# Fitting a minibinder to a Metallosphaera signal-transduction protein

The binder covers a largely helical surface of its target, a signal-transduction protein from Metallosphaera. Leucines and alanines form a nonpolar patch there, with arginines along one edge and a phenylalanine at another. The 87-residue minibinder lays its first and third helices across this surface.

Target sequence, possibly a single domain: MNVGQLVSKKIVTLSASSSVREAAKTMRENDVSSVLLVGEKGEIRAIVTERDVTRAVAEGLDYSIPAVKIGMSPVISVDRNLSVLEALEIMGEKRIRHVLVKDGDKPIGVVSLREMANALSLLAFAETSY

Starting binder: HDEEEEEGEEGLTEEERLERRIFKKHFRFILRLLEFDEETDIEELKRMLDNIEELVKKVRHALAKEIFRAMQLIFKILLRELEEDSQ

The predicted pose of the binder on its target:
């Protein structure tokens, strides 16, 4: 199983100038736990997650500040052919729950730890006949 | 191979049925932690990690072994996060 097989949701992006408030609203409206912040040419500059927003609130940060200040940059990315095991090792080492999946230089999706666990669970239950 | 026609899941050995129960238990636990950020006992996570580590050693099927190793890595991630956040 490789990470490219787990890409099932559209990429959700916002301008890199977007506020924390805009990022949180976008996550809620799109039912996603992360958004990618992009520059003027569509280049990916950062990722902001629900956990980042929660931390910012706990720290008393103004939600009108730019989301890039609470996000992660650079975005940790992996090739679509990377195995799930290798991706989990990266997530552990980098202390992250989301990775950007690429096909060559092209971003094709974001895969979360939760989505990996869900996919492995479904595989385990469906593929247990010998 | 064994005949499992009269069992609830046809074609399964007793070992395979045990593996399925273990998969279900551990994945339900993982998904609860990941989806709800539920508070959990560090010692329970350690016990579950120990169980998975033993199973990885015993499992013969490549797919099942890969799934158990993935579960092991997920538990290690969650355990580390919990230990670091309990400061």

All structures and binding changes described here are computed, not measured in the laboratory. Each step makes substitutions in the parent, the best binder so far, and a variant replaces the parent only if it is predicted to bind better.

## 1. Positions 19 and 24

With glutamate 19 to serine and lysine 24 to glutamate, predicted affinity is similar to the parent's. Both lie in binder helix 1. Position 19 makes no lasting contact in either form, while Glu24 loses the contact of Lys24 with target Phe125. That contact appears dispensable here, and the parent stays.

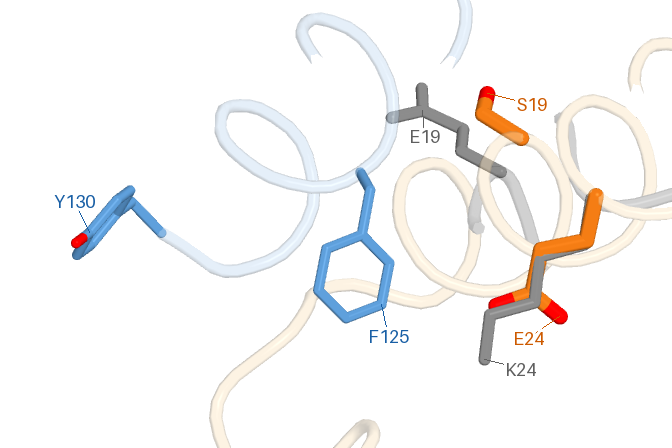
Glutamate 19 to serine and lysine 24 to glutamate near target Phe125 and Tyr130, with old side chains gray, new ones orange and target residues blue. Throughout, dashed lines are the polar contacts of just the one model drawn; the text counts only contacts that most of the models share.

## 2. Positions 24 and 74

For lysine 24 to tryptophan with isoleucine 74 to leucine, modelled binding deteriorates sharply. Trp24 touches target Ser121 and Ala124 as well as Phe125. In helix 3, Leu74 keeps target Leu88 and Ala117 and adds Leu113. The added contacts do not explain the loss, though either new shape may fit poorly.

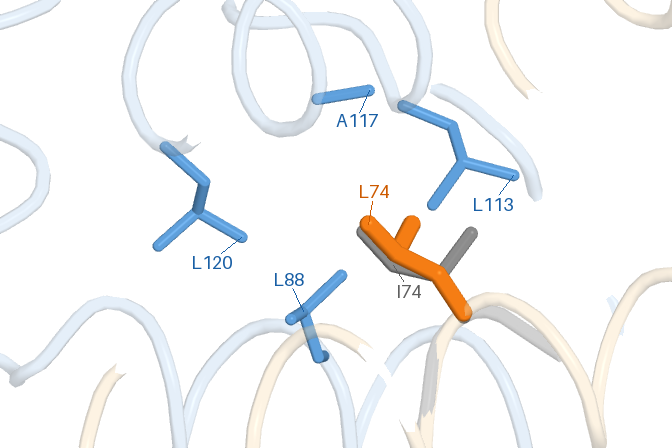
Isoleucine 74 to leucine, with target Leu88, Leu113, Ala117 and Leu120.

## 3. Positions 77 and 80

Changing isoleucine 77 to tyrosine and arginine 80 to tyrosine, both in helix 3, is predicted to reduce binding. Tyr77 leaves target Leu88 and reaches the loop from Arg95 to Arg97, hydrogen-bonding to the Ile96 backbone. Tyr80 trades a hydrogen bond with the target Gly92 backbone for one with Arg95. The new polar contacts may not repay the lost hydrophobic packing.

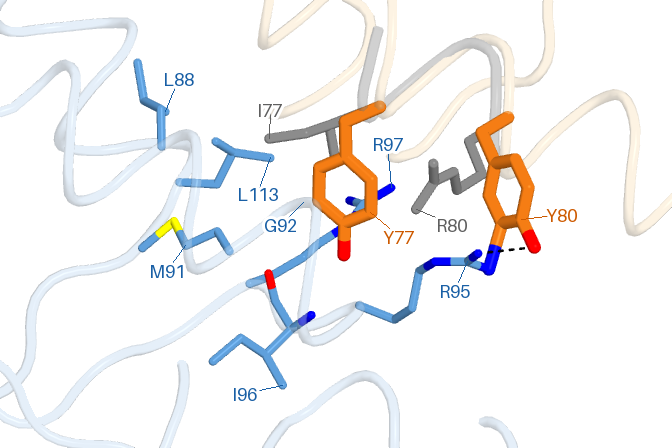
Isoleucine 77 and arginine 80 to tyrosine, with target Leu88, Gly92, Arg95, Arg97 and their neighbours.

## 4. Positions 24 and 78

The variant combining lysine 24 to glutamate and leucine 78 to phenylalanine has lower predicted affinity. Glu24 stays against target Phe125 this time, and Phe78, in helix 3, only grazes target Arg97, as leucine does. Elsewhere, binder Ile77 loses target Leu88 and binder Glu81 loses its salt bridge to target Arg51, so the cost may be indirect.

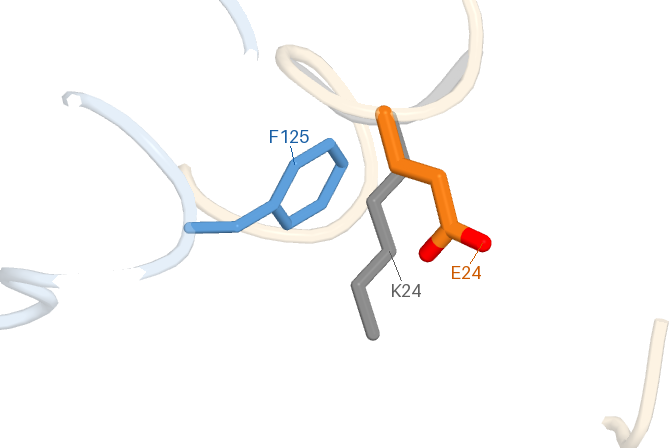
Lysine 24 to glutamate, with target Phe125.

## 5. Positions 73 and 80

With leucine 73 to isoleucine and arginine 80 to isoleucine, binding is expected to persist unchanged. Ile73, in helix 3, retains target Leu85, Leu88 and Glu89. Ile80 gives up the hydrogen bond to target Gly92 but removes a positive charge beside target Arg95, changes that may offset each other. Binder Ile77 again loses target Leu88, so that loss alone need not be costly.

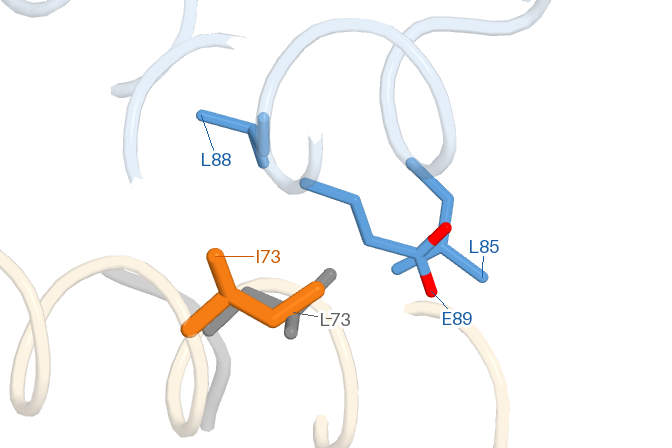
Leucine 73 to isoleucine, with target Leu85, Leu88 and Glu89.

## 6. Positions 30 and 73

The prediction for isoleucine 30 to arginine with leucine 73 to tyrosine is greatly reduced binding. Arg30, in helix 1, loses a marginal contact with target Ala117. Tyr73 keeps leucine's partners, but the binder shifts, and its Leu34 leaves target Leu113 and Arg114. Either the larger ring or the new charge could be responsible.

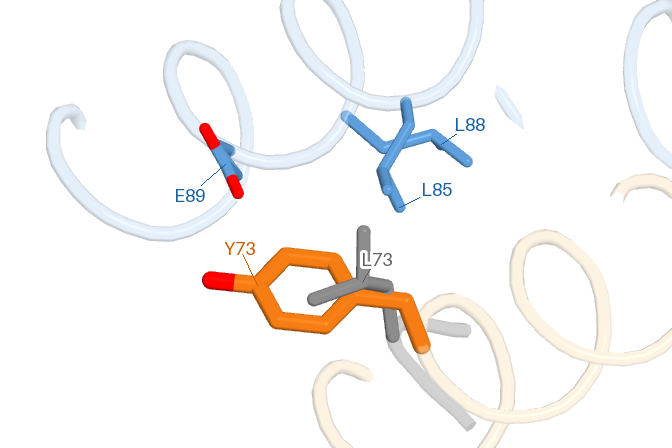
Leucine 73 to tyrosine, with target Leu85, Leu88 and Glu89.

## 7. Positions 12 and 74

With leucine 12 to asparagine and isoleucine 74 to valine, predicted affinity is far lower. Loop residue 12 loses only a faint contact with target Thr128. Val74 still meets target Leu88 and Ala117, while binder Glu66 loses target Leu85. Valine is one carbon smaller and may underfill the site, although the contacts do not establish this.

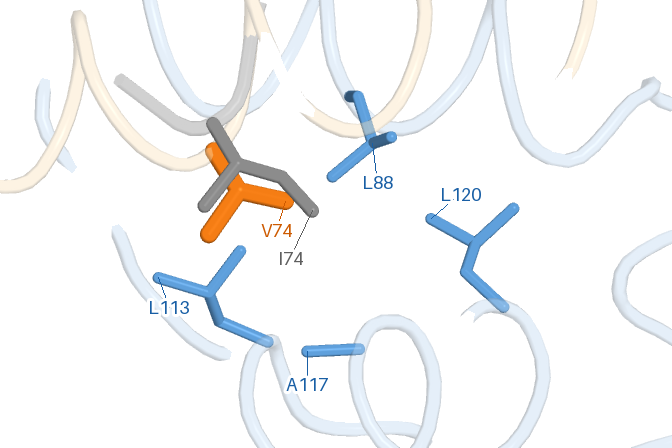
Isoleucine 74 to valine, with target Leu88, Leu113, Ala117 and Leu120.

## 8. Positions 73 and 74

For leucine 73 to glutamine with isoleucine 74 to leucine, modelled binding deteriorates. Gln73 loses target Leu85 and sets a polar amide against Leu88, while Leu74 again adds target Leu113. A new salt bridge from binder Arg20 to target Glu127 does not compensate. Every replacement of Ile74 has accompanied a decline, suggesting a need for its shape, though none is made alone.

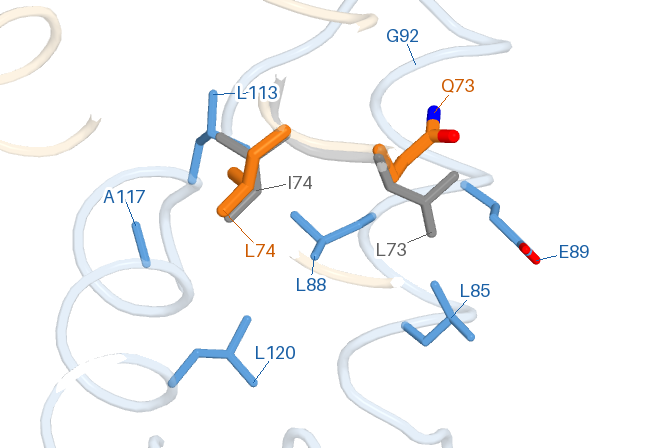
Leucine 73 to glutamine and isoleucine 74 to leucine, with target Leu85, Leu88, Leu113 and their neighbours.

## 9. Positions 35 and 52

Changing glutamate 35 to aspartate and isoleucine 52 to valine is predicted to enhance binding. In helix 1, Glu35 only brushes target Arg114, whereas the shorter Asp35 forms a salt bridge with it. Position 52, in helix 2, has no stable target contact in either form. The new bridge is the likelier cause, even though binder Glu81 loses target Arg51. Both substitutions pass into the new parent.

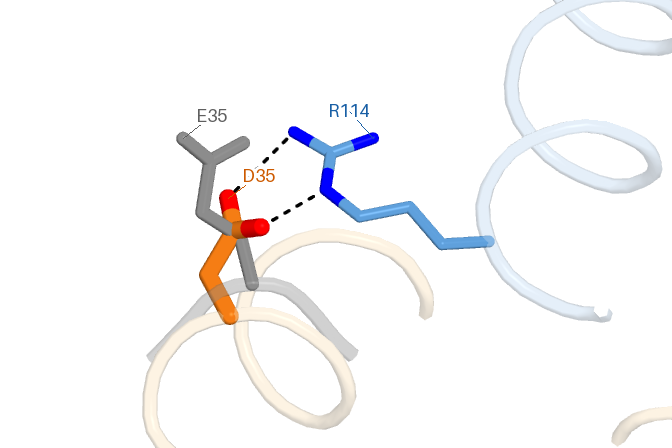
Glutamate 35 to aspartate, with target Arg114.

## 10. Positions 31 and 78

The variant with leucine 31 to phenylalanine and leucine 78 to phenylalanine has higher predicted affinity. Phe31, in helix 1, keeps target Ala117 and Asn118 and extends to Ser121. Phe78 now rests against target Arg97 and Leu113, and binder Glu81 regains its bridge to target Arg51. The rings plausibly fill spare room, but step 4 shows that Phe78 does not guarantee a gain. This variant becomes the parent.

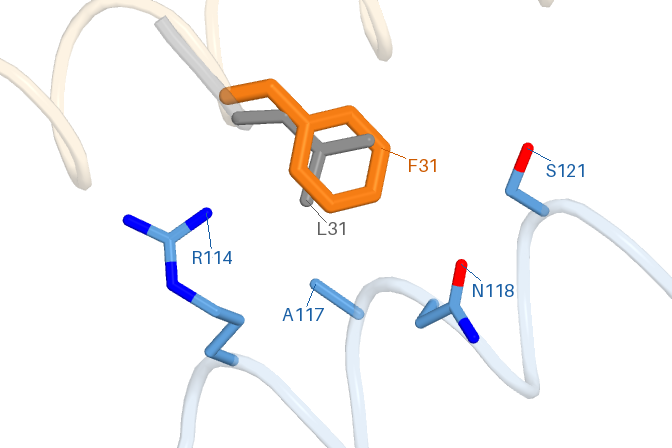
Leucine 31 to phenylalanine, with target Arg114, Ala117, Asn118 and Ser121.

## 11. Positions 20 and 37

For arginine 20 to lysine with aspartate 37 to glutamate, modelled binding is essentially unchanged. Lys20, in helix 1, lies against target Phe125 as arginine does. Loop residue 37 bridges to target Arg51 and Arg97 with either acid, so charge seems to matter more than length. The parent is retained.

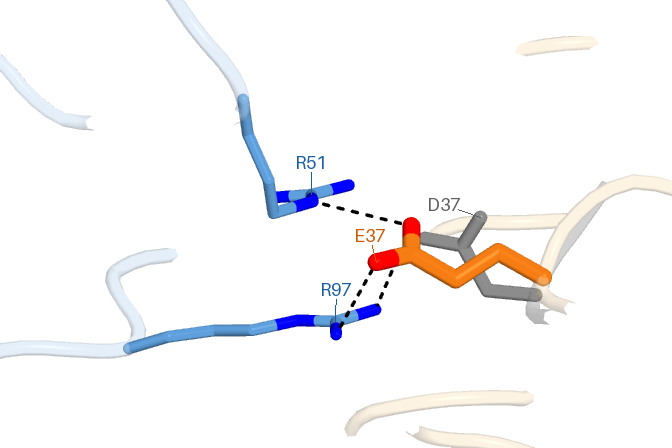
Aspartate 37 to glutamate, with target Arg51 and Arg97.

## 12. Positions 20 and 70

Changing arginine 20 to lysine and alanine 70 to glycine is predicted to have little effect. Lys20 again keeps target Phe125. In helix 3, Ala70 sits against target Leu120, whereas glycine only skims Leu85, Leu88 and Leu120. The methyl group appears unnecessary.

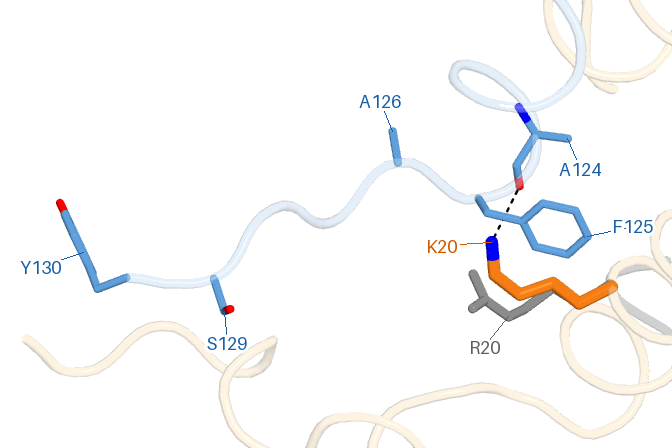
Arginine 20 to lysine, with target Ala124, Phe125, Ala126, Ser129 and Tyr130.

## 13. Positions 23 and 81

With phenylalanine 23 to tyrosine and glutamate 81 to glutamine, predicted affinity is similar. Tyr23, in helix 1, preserves the ring's contacts with target Ala124 and Phe125. Gln81, in helix 3, replaces salt bridges to target Arg51 and Arg97 with a hydrogen bond to Arg97. Binder Asp37 may already supply enough negative charge there.

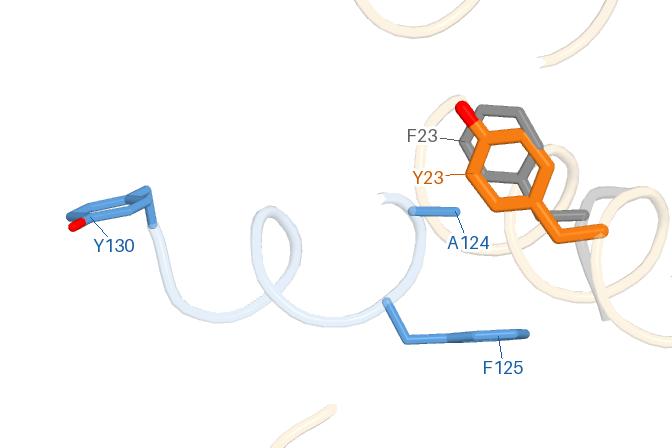
Phenylalanine 23 to tyrosine, with target Ala124, Phe125 and Tyr130.

## 14. Positions 38 and 70

For glutamate 38 to serine with alanine 70 to valine, binding is expected to deteriorate. Loop residue 38 loses its charge and a slight contact with target Thr54. Val70 touches target Leu85 as well as Leu120. Since glycine is tolerated, valine may crowd a tight space, but the lost charge could also contribute.

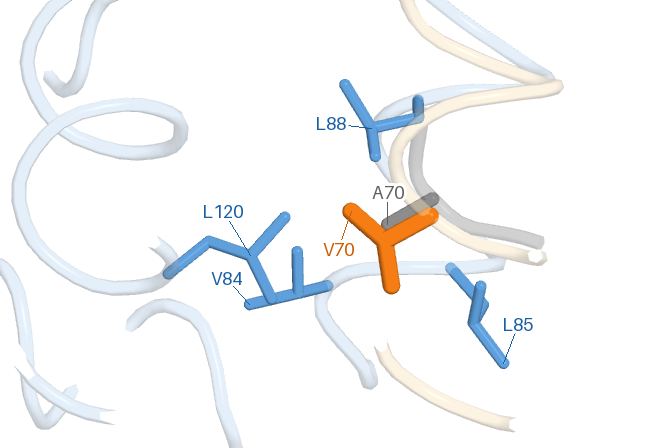
Alanine 70 to valine, with target Val84, Leu85, Leu88 and Leu120.

## 15. Positions 23 and 34

The prediction for phenylalanine 23 to tyrosine with leucine 34 to isoleucine is no real change in binding. Tyr23 now also reaches target Thr128. Ile34, in helix 1, keeps target Leu113 and Arg114 but loses the backbone hydrogen bond to Arg114. Either aliphatic side chain seems adequate.

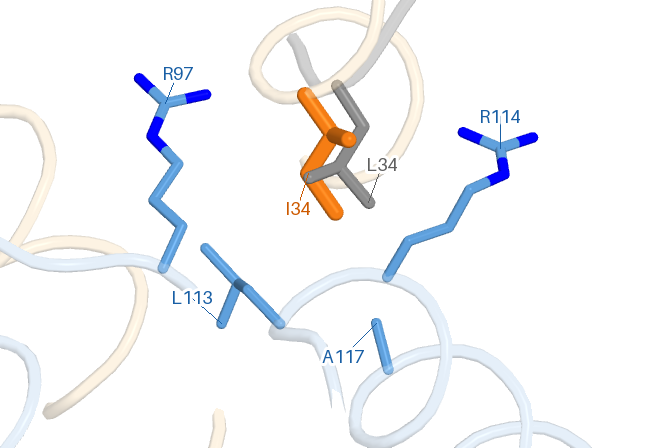
Leucine 34 to isoleucine, with target Arg97, Leu113, Arg114 and Ala117.

## 16. Positions 12 and 16

With leucine 12 to methionine and glutamate 16 to alanine, predicted affinity matches the parent's closely. Met12 gains a contact with target Thr128, while position 16, in helix 1, stays clear of the target. Extra contact at this fringe seems to add little.

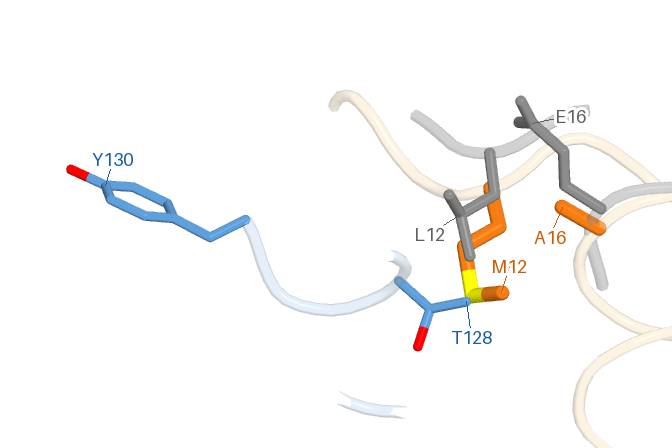
Leucine 12 to methionine and glutamate 16 to alanine, with target Thr128 and Tyr130.

## 17. Positions 20 and 27

For arginine 20 to serine with phenylalanine 27 to tyrosine, modelled binding deteriorates sharply. Ser20 touches target Thr128 instead of Phe125, which binder Phe23 also loses. Tyr27, in helix 1, keeps target Leu120 and Ser121. Its hydroxyl may be costly to bury, or the looser hold on Phe125 may be responsible.

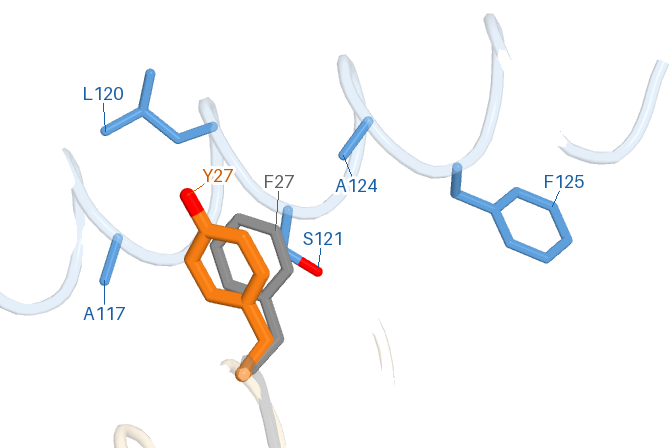
Phenylalanine 27 to tyrosine, with target Ala117, Leu120, Ser121, Ala124 and Phe125.

## 18. Positions 20 and 27

Changing arginine 20 to leucine and phenylalanine 27 to isoleucine is predicted to reduce binding greatly. Neither new residue holds a target contact, so the packing of position 20 against target Phe125 and of position 27 against Leu120 and Ser121 disappears. Binder Phe23 again loses Phe125. The shorter side chains probably leave this part of helix 1 poorly supported.

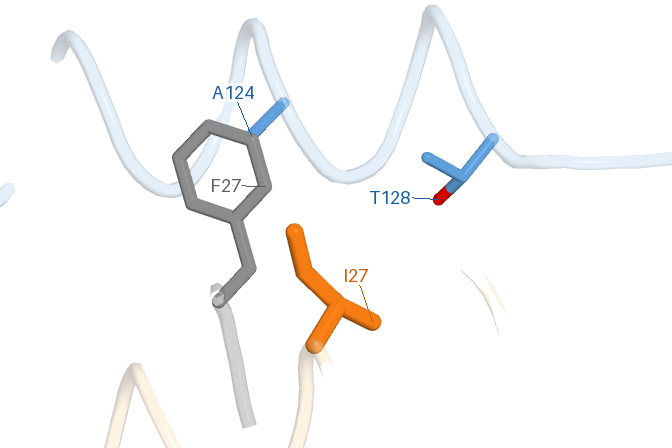
Phenylalanine 27 to isoleucine, with the old binder laid onto the new pose, near target Ala124 and Thr128.

## 19. Positions 27 and 84

The variant with phenylalanine 27 to serine and glutamate 84 to tryptophan has lower predicted affinity. Ser27 loses target Leu120 and scarcely reaches Ser121. Trp84, in helix 3, lies against target Arg95 but cannot keep glutamate's salt bridge. Either loss could matter. The decline is smaller than in steps 17 and 18, hinting that replacing Arg20 contributes there.

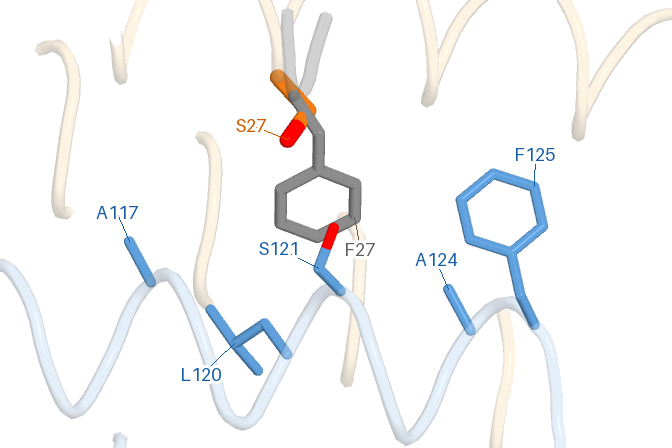
Phenylalanine 27 to serine, with target Ala117, Leu120, Ser121, Ala124 and Phe125.

## The resulting design

The best design is the parent from step 10, carrying Phe31, Asp35, Val52 and Phe78. It is predicted to bind far better than the starting binder, with a confidently modelled interface.

Final binder: HDEEEEEGEEGLTEEERLERRIFKKHFRFIFRLLDFDEETDIEELKRMLDNVEELVKKVRHALAKEIFRAMQLIFKIFLRELEEDSQ

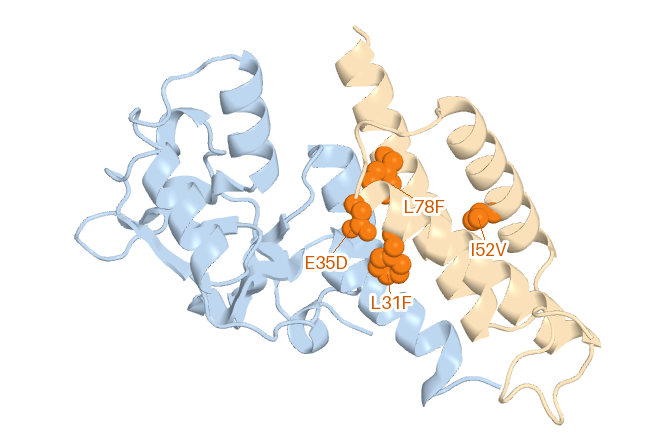
The final complex, with the target pale blue, the binder pale orange and side chains that differ from the start as orange spheres.

## What this target wants from a binder

The predictions favor closely fitted hydrophobic side chains over the target's nonpolar patch, although paired substitutions leave each position's share uncertain. On binder helix 3, this means leucine or isoleucine at 73, isoleucine at 74 and 77 against target Leu88, and alanine or glycine at 70. Phe78 covers target Leu113 and Arg97. On helix 1, Phe27 and Phe31 cover the target stretch from Ala117 to Ser121, and leucine or isoleucine at 34 meets target Leu113. An aromatic ring at 23 and arginine or lysine at 20 suit target Phe125.

Along the target's basic edge, the predictions favor acids on the binder: Asp35 for Arg114, aspartate or glutamate at 37 for Arg51 and Arg97, and Glu84 for Arg95. Binder position 81 also accepts glutamine.

They disfavor replacing binder Phe27 or Ile74, putting serine or leucine at 20, enlarging position 70, and placing tyrosine at 73 or 77 or glutamine at 73. Added contacts alone are a poor guide, since several variants touch more of the target and are still predicted to bind less well.